# Minibinder variants against a bacterial desulfoferrodoxin domain protein

The target is a bacterial desulfoferrodoxin ferrous iron-binding domain-containing protein.

Target sequence: MQKRRDFLKTSLLTSAGLVAATVSPALADDNKMDSIFAYSQNNEGRWKGKSGSHAPVITIDGNKVTVETKHGMSEAHYIVKHSLLDSKGNVLGETIFFPTDKKAISTFVVEGKYTELYALSFCNIHDLWVTKFSK

Starting binder sequence: DKQDRNFIRTFDRYFRLAQRAAAAGNKLAIKILAREVETFYKNVRKYMKKSGKKKLKKRFKRFKKFVKKALA

In silico complex, binder last:
Amino acid sequence: MQKRRDFLKTSLLTSAGLVAATVSPALADDNKMDSIFAYSQNNEGRWKGKSGSHAPVITIDGNKVTVETKHGMSEAHYIVKHSLLDSKGNVLGETIFFPTDKKAISTFVVEGKYTELYALSFCNIHDLWVTKFSK
Amino acid sequence: DKQDRNFIRTFDRYFRLAQRAAAAGNKLAIKILAREVETFYKNVRKYMKKSGKKKLKKRFKRFKKFVKKALA
Repeated sequence: MQKRRDFLKTSLLTSAGLVAATVSPALADDNKMDSIFAYSQNNEGRWKGKSGSHAPVITIDGNKVTVETKHGMSEAHYIVKHSLLDSKGNVLGETIFFPTDKKAISTFVVEGKYTELYALSFCNIHDLWVTKFSK
Repeated sequence: DKQDRNFIRTFDRYFRLAQRAAAAGNKLAIKILAREVETFYKNVRKYMKKSGKKKLKKRFKRFKKFVKKALA
């Protein structure tokens, strides 16, 4: 039986209506990236066996954060985008890829303190994948 | 144009993800996907022919209406 950490009550704190122009999410209440829209190494959903090629790998060296999706890149089937988010859903960095890129790898400089990072990797066929890093 | 068709198909997959998030009542996912889609839209249209841009723009308008309704 898996633990659930969904906390609906924090959605009450999303005066995020003021930042809705930035489309910032209400993070503390809905911190789960589930199989409905984002898959992970621990929850592959409909894409069983695909996490090795789709769940992004986070590597940290000082303030440098590297995100890699170990996936081929071709016109019909490629990694479209990386995003690096903090626990509040603020975008710390993003990379748009094109089919002609050789590798789906991104390097970001993160200057602030953080306890959690979320790397998003979107495949044009196999949906959105997330990897969480926690200190 | 093959590249334009791939961008449009990619957009449609993003859109379907947002529809699944809405069906699950996952407003956090909808908000994240709304930003992902907007960023994708703005960046890839620079490399599209006029006909592809027009098709993608119609899709983006429908997506924005969908997000507004889903977050209401």

All structures and binding outcomes here are computed predictions, not measurements.

## 1. Leu28 to His, Phe40 to Met

The variant with Leu28 to His and Phe40 to Met is predicted to bind far more weakly than the parent sequence, initially the starting binder. In the binder's second helix, position 28 trades the target's Pro25 and Leu27 for Lys32, and position 40 trades Val80 for Lys81. The pose shifts, and binder Arg35 loses its salt bridge to target Glu94. Giving up nonpolar packing may explain the drop.

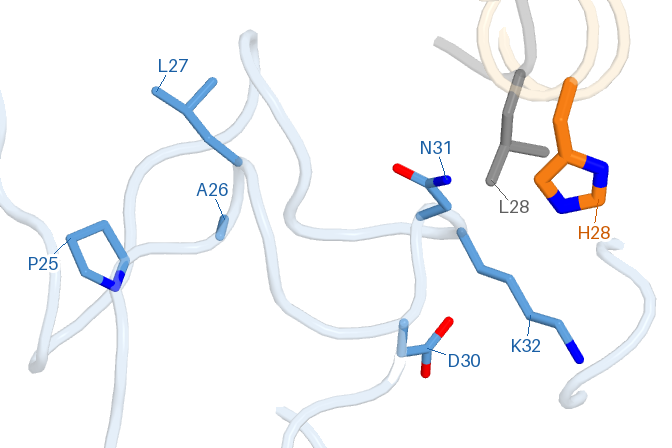
Leu28 to His near target Pro25, Leu27 and Lys32, with the old side chain gray, the new one orange and target residues blue. Each close-up shows one of several predicted models, with close polar atoms joined by dashes; the text follows the consensus of the predictions, so the two can differ.

## 2. Arg13 to Ile, Leu28 to Ser

Arg13 to Ile with Leu28 to Ser likely makes a much poorer binder than the parent sequence. No reliable pose emerges. The original Arg13, in the first helix, lies against the target's Phe122, Asn124 and Ile125, hydrogen-bonds to the backbone of the latter two and forms a salt bridge with Asp127. Isoleucine cannot supply those polar interactions, and serine offers little of leucine's nonpolar surface.

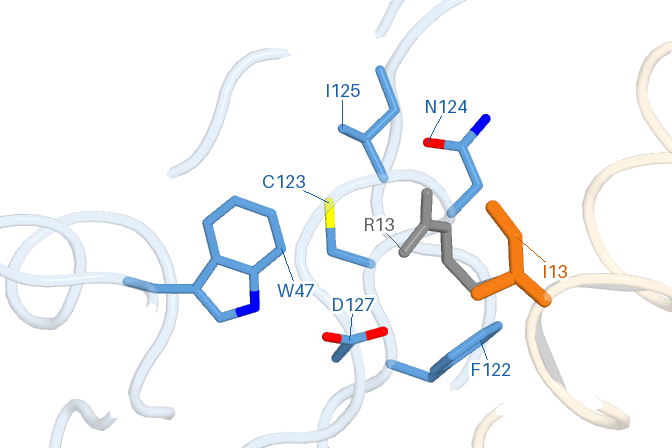
Arg13 to Ile, overlaid on the parent's pose, near target Phe122, Asn124, Ile125 and Asp127.

## 3. Leu28 to Lys, Ala29 to Val

There is reason to expect that Leu28 to Lys and Ala29 to Val greatly weaken binding. The model cannot place this variant with confidence. Lysine brings charge to a position that rested on the target's Pro25 and Leu27, while branched valine may crowd target Phe37, which alanine touched.

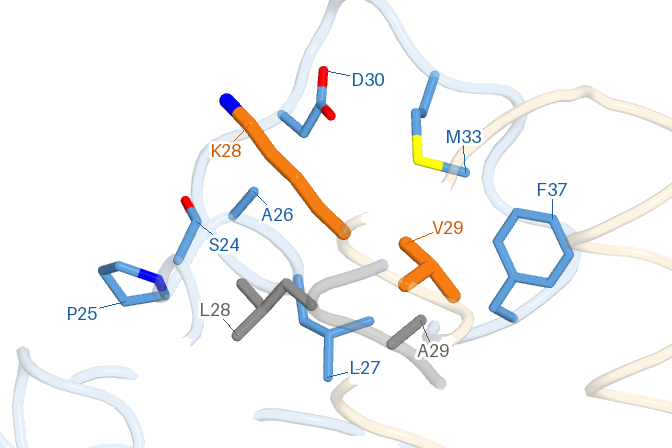
Leu28 to Lys and Ala29 to Val near target Pro25, Leu27 and Phe37.

## 4. Arg20 to Glu, Glu36 to Thr

Following Arg20 to Glu and Glu36 to Thr, the modelled complex is much less stable. Its pose is uncertain, but both mutations remove salt bridges. Binder Arg20 paired with target Asp127, despite the like charge of target Arg46 nearby. Binder Glu36 paired with target Lys81 and hydrogen-bonded to Ser83, a combination that short, neutral threonine cannot reproduce.

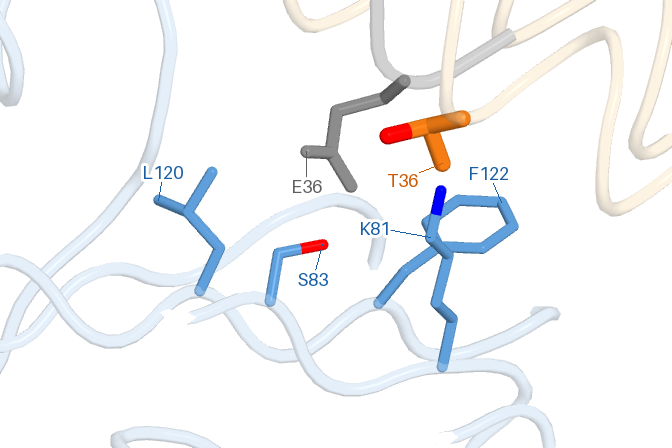
Glu36 to Thr near target Lys81, Ser83, Leu120 and Phe122.

## 5. Ala24 to Ser, Phe40 to Glu

Ala24 to Ser with Phe40 to Glu marks a large predicted regression from the parent sequence. Alanine sat against the target's Ile36 and phenylalanine against its Val80. Serine now only grazes Ile36, and glutamate only brushes Val80, Lys81 and Ile96. Polar groups seem poorly suited to replace these hydrophobic contacts.

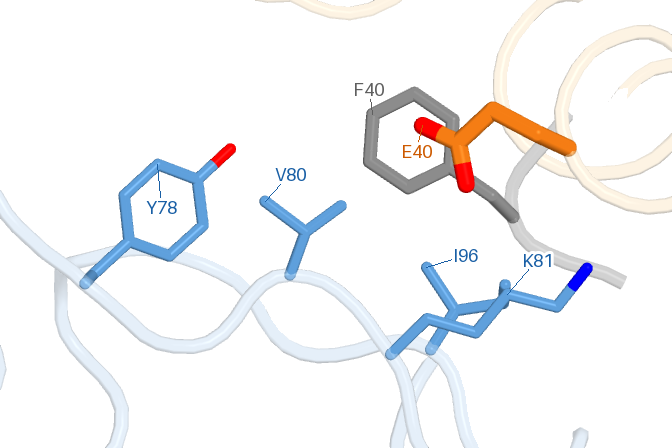
Phe40 to Glu near target Val80, Lys81 and Ile96.

## 6. Arg13 to Asp, Lys31 to Arg

When Arg13 to Asp and Lys31 to Arg are introduced, the computed complex is far weaker. Asp13 still touches target Phe122, but loses the backbone hydrogen bonds and faces Asp127 with a like charge. Binder Arg31 finds no lasting partner where lysine touched target Pro25. In the shifted pose, the first helix also loses contact with the target's Glu75, Val80 and Phe98.

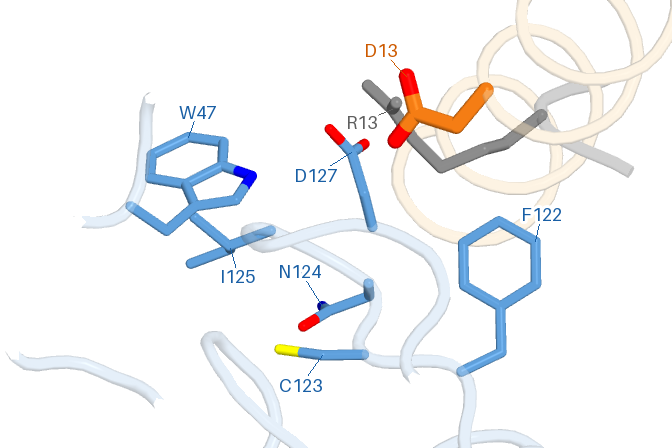
Arg13 to Asp near target Phe122, Asn124, Ile125 and Asp127.

## 7. Gln3 to Lys, Arg13 to Asp

The variant with Gln3 to Lys and Arg13 to Asp is a much weaker predicted binder than the parent sequence. The pose moves, leaving Asp13 only marginal contact with the target's Phe122 and Asn124. Lys3 holds no stable contact, but glutamine scarcely reached target Glu75 anyway, so losing Arg13 is the likelier cause.

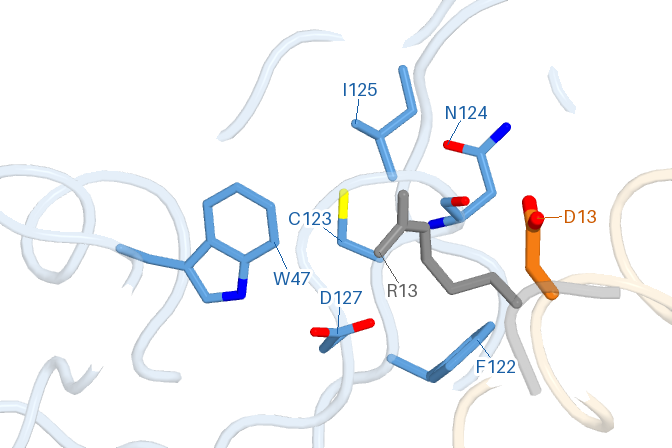
Arg13 to Asp beside the target segment from Phe122 to Asp127.

## 8. Thr10 to Ile, Arg13 to Gly

Thr10 to Ile with Arg13 to Gly likely gives a far poorer binder. No dependable pose is found. Glycine removes the side chain that engaged the target's 124–127 loop and may loosen the helix. That could mask any effect of isoleucine at position 10, where threonine contacted target Val80 and Phe122.

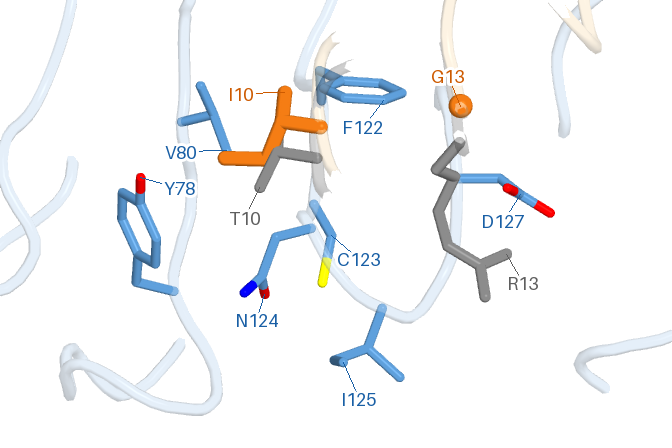
Thr10 to Ile and Arg13 to Gly near target Val80, Phe122 and Asp127.

## 9. Thr10 to Val, Tyr47 to Arg

Thr10 to Val and Tyr47 to Arg are expected to make binding much stronger, and this variant becomes the parent sequence. Val10 keeps the target's Val80 and Phe122 and adds Asn124. Exchanging a hydroxyl for a methyl at nearly constant size plausibly suits this hydrophobic patch. Arg47 rests on target Phe98, as tyrosine did. The pose shifts, and binder Thr39 gains a hydrogen bond to target Lys81. Neither mutation can be credited alone.

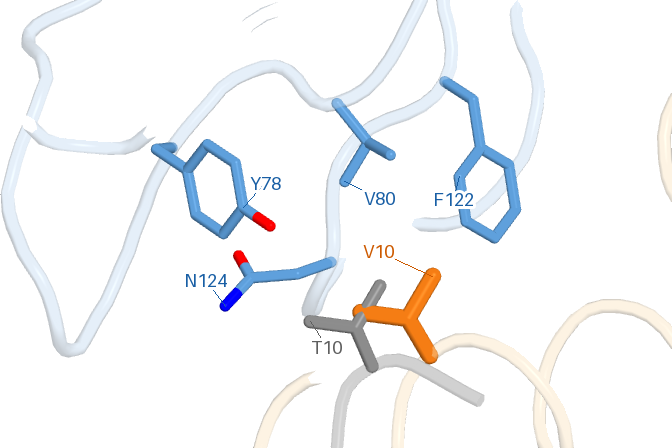
Thr10 to Val near target Val80, Phe122 and Asn124.

## 10. Tyr14 to Met, Glu36 to Trp

Following Tyr14 to Met and Glu36 to Trp, the complex is predicted to be far less stable. Met14 retains contact with target Phe122. In a shifted pose, Trp36 spreads across the target's Lys81, Ser83, Leu120, Phe122 and Leu128 and still hydrogen-bonds to Ser83. The Lys81 salt bridge is gone, however, and the added packing apparently does not compensate for the two substitutions.

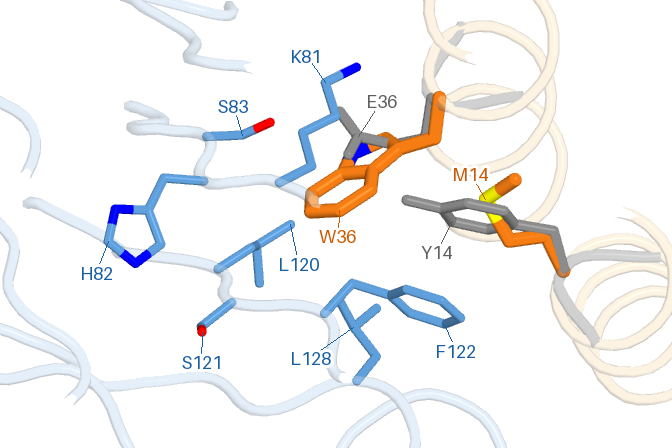
Glu36 to Trp and Tyr14 to Met near target Lys81, Ser83 and Phe122, with the parent overlaid on the variant's pose.

## 11. Tyr14 to Phe, Thr39 to Val

Tyr14 to Phe with Thr39 to Val is a large step back in predicted binding. Phe14 keeps target Phe122 and adds Leu128. Val39 touches the target's Lys81 and Ile96 but lacks threonine's hydrogen bonds to Lys81 and Glu94. The pose moves, and binder Phe7 and Val10 leave target Phe98 and Val80, respectively. The swap made at position 10 may be costly here because this hydroxyl had polar partners.

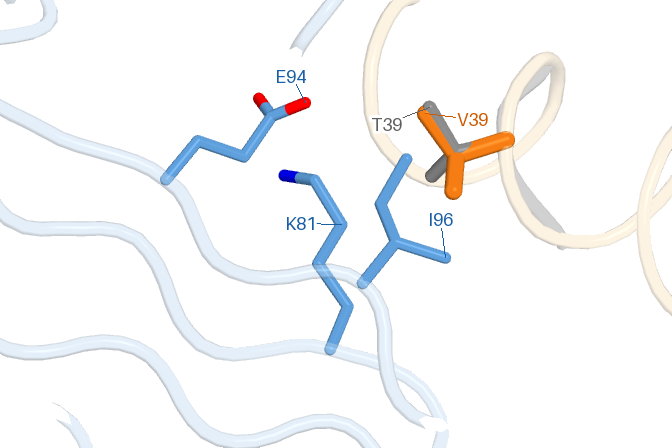
Thr39 to Val near target Lys81, Glu94 and Ile96, with the parent overlaid on the variant's pose.

## 12. Phe7 to Leu, Arg47 to Tyr

When Phe7 to Leu and Arg47 to Tyr are introduced, the modelled complex is weaker. Leu7 stays on target Phe98, but in the altered pose the restored Tyr47 meets the target's own Phe7 instead. Reduced coverage of Phe98 may outweigh a new salt bridge between binder Lys2 and target Glu75. The accompanying leucine prevents a clean test of Arg47.

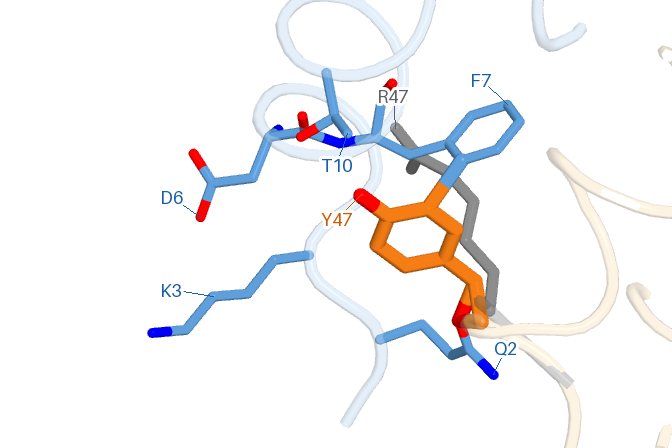
Arg47 to Tyr near target Lys3, Asp6 and Phe7, with the parent overlaid on the variant's pose.

## 13. Arg13 to Ser, Ala29 to Gly

The variant with Arg13 to Ser and Ala29 to Gly is computed to bind far more weakly than the parent sequence. The pose shifts, and Ser13 keeps only target Phe122, without the backbone hydrogen bonds or the Asp127 salt bridge. Gly29 hardly reaches target Phe37, whereas alanine contacted both Ile36 and Phe37. Both replacements appear too short.

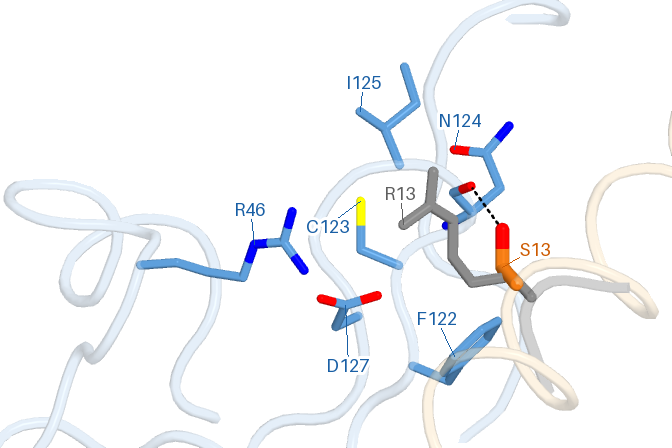
Arg13 to Ser near target Phe122, Asn124, Ile125 and Asp127.

## 14. Leu33 to Ile, Glu36 to Arg

Leu33 to Ile with Glu36 to Arg likely yields a much poorer binder. The model settles on no clear pose. Arginine would put positive charge beside target Lys81, glutamate's salt-bridge partner, and isoleucine may fit target Phe37 less well than leucine. The charge reversal is the more obvious suspect.

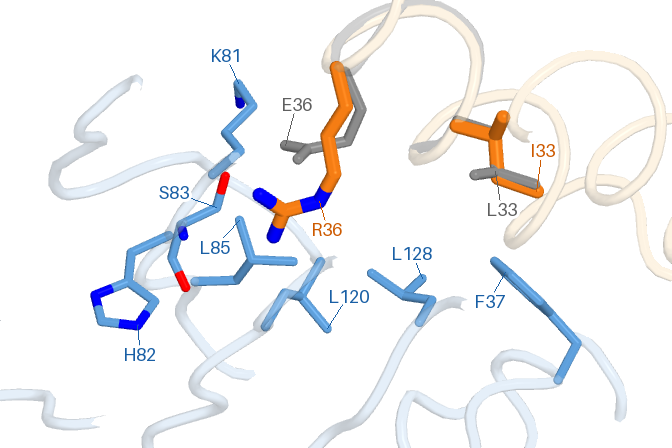
Glu36 to Arg and Leu33 to Ile, overlaid on the parent's pose, near target Phe37, Lys81 and Ser83.

## 15. Thr39 to Ser, Phe40 to Tyr

There is reason to expect that Thr39 to Ser and Phe40 to Tyr strengthen binding, and both pass into the parent sequence. Ser39 keeps the hydrogen bond to target Glu94, though not the one to Lys81. Tyr40 retains target Val80 and adds Ile96, while binder Asn6 gains packing and a hydrogen bond with target Tyr78. Preserving the hydroxyl and the ring while extending contact may explain the pair's gain.

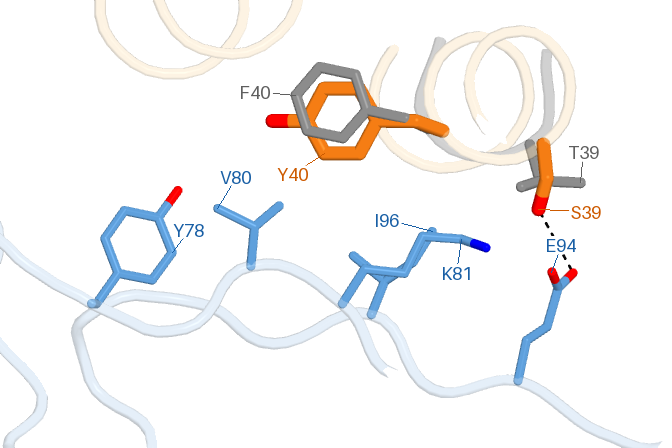
Thr39 to Ser and Phe40 to Tyr near target Val80, Glu94 and Ile96.

## 16. Leu17 to Ile, Tyr40 to Arg

Following Leu17 to Ile and Tyr40 to Arg, the predicted complex is much less stable. The binder repositions: residue 17 moves from the target's Phe122 to Phe37, and residue 40 leaves Val80 and Ile96 for Phe122. The hydrogen bond to target Tyr78 also disappears. As with methionine and glutamate, a non-aromatic residue 40 seems unable to hold Val80.

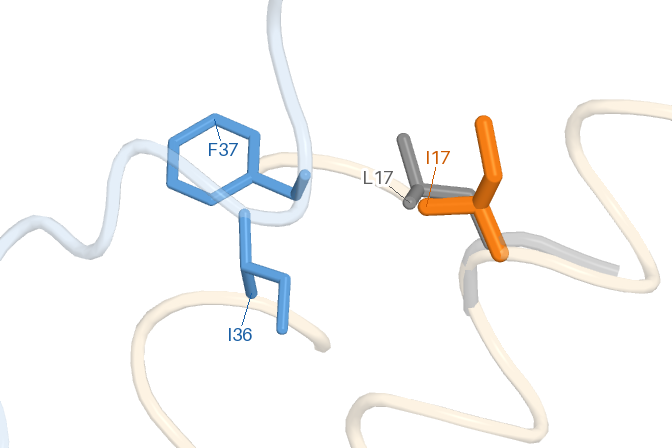
Leu17 to Ile near target Ile36 and Phe37, with the parent overlaid on the variant's pose.

## 17. Asn26 to Lys, Leu33 to Trp

Asn26 to Lys with Leu33 to Trp is a predicted regression from the parent sequence. Lys26, in the loop between the helices, loses asparagine's faint contact with target Phe37. Trp33 keeps Phe37 and adds Leu128. Elsewhere, a salt bridge to target Glu75 forms, while packing on target Tyr78 and Ile125 is lost. These mixed changes do not clearly explain the decline.

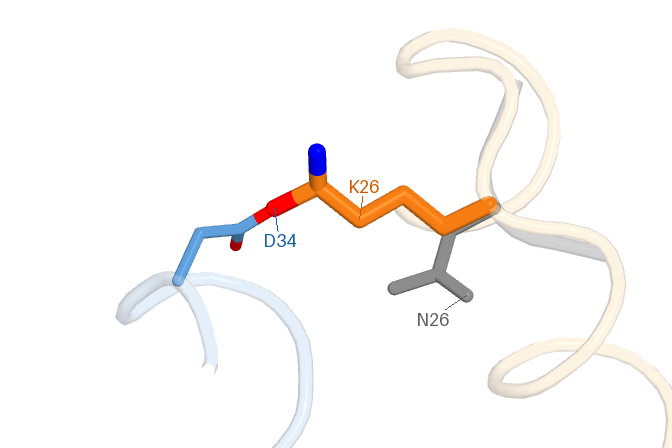
Asn26 to Lys near target Asp34, with the parent overlaid on the variant's pose.

## What the predictions favor

The best design is variant 15, which carries Val10, Ser39, Tyr40 and Arg47. It has a confidently modelled interface and far stronger predicted binding than the starting binder.

Final binder sequence: DKQDRNFIRVFDRYFRLAQRAAAAGNKLAIKILAREVESYYKNVRKRMKKSGKKKLKKRFKRFKKFVKKALA

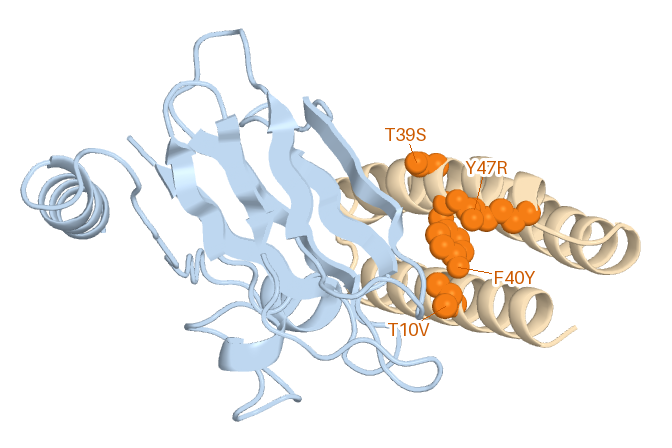
The final complex, with the target pale blue, the binder pale orange and side chains that differ from the start as orange spheres.

Because mutations came in pairs, preferences at single positions are inferences. The most consistent is for binder Arg13, which engages the target's Asp127 and the backbone of Asn124 and Ile125. The predictions also favor Glu36 against target Lys81 and Ser83, and a small hydroxyl-bearing residue at 39 facing target Glu94. Binder Arg20 adds another salt bridge to Asp127.

Around these polar contacts, the models favor valine at 10 against target Val80 and Phe122, and an aromatic ring at 40 over Val80 and Ile96. Binder Tyr14 and Leu17 cover Phe122, Phe7 and Arg47 cover Phe98, and Ala24, Ala29, Ile32 and Leu33 meet the target's Ile36–Phe37 patch.

The predictions argue against replacing Arg13 or Glu36, removing the hydroxyl at 39 or placing charge at 40. Polar replacements for Leu28 also accompany large losses, although it makes no notable contact in the final model. Extra bulk is no dependable gain: tryptophan at 33 or 36 touches more of the target, yet both variants are predicted to bind more weakly.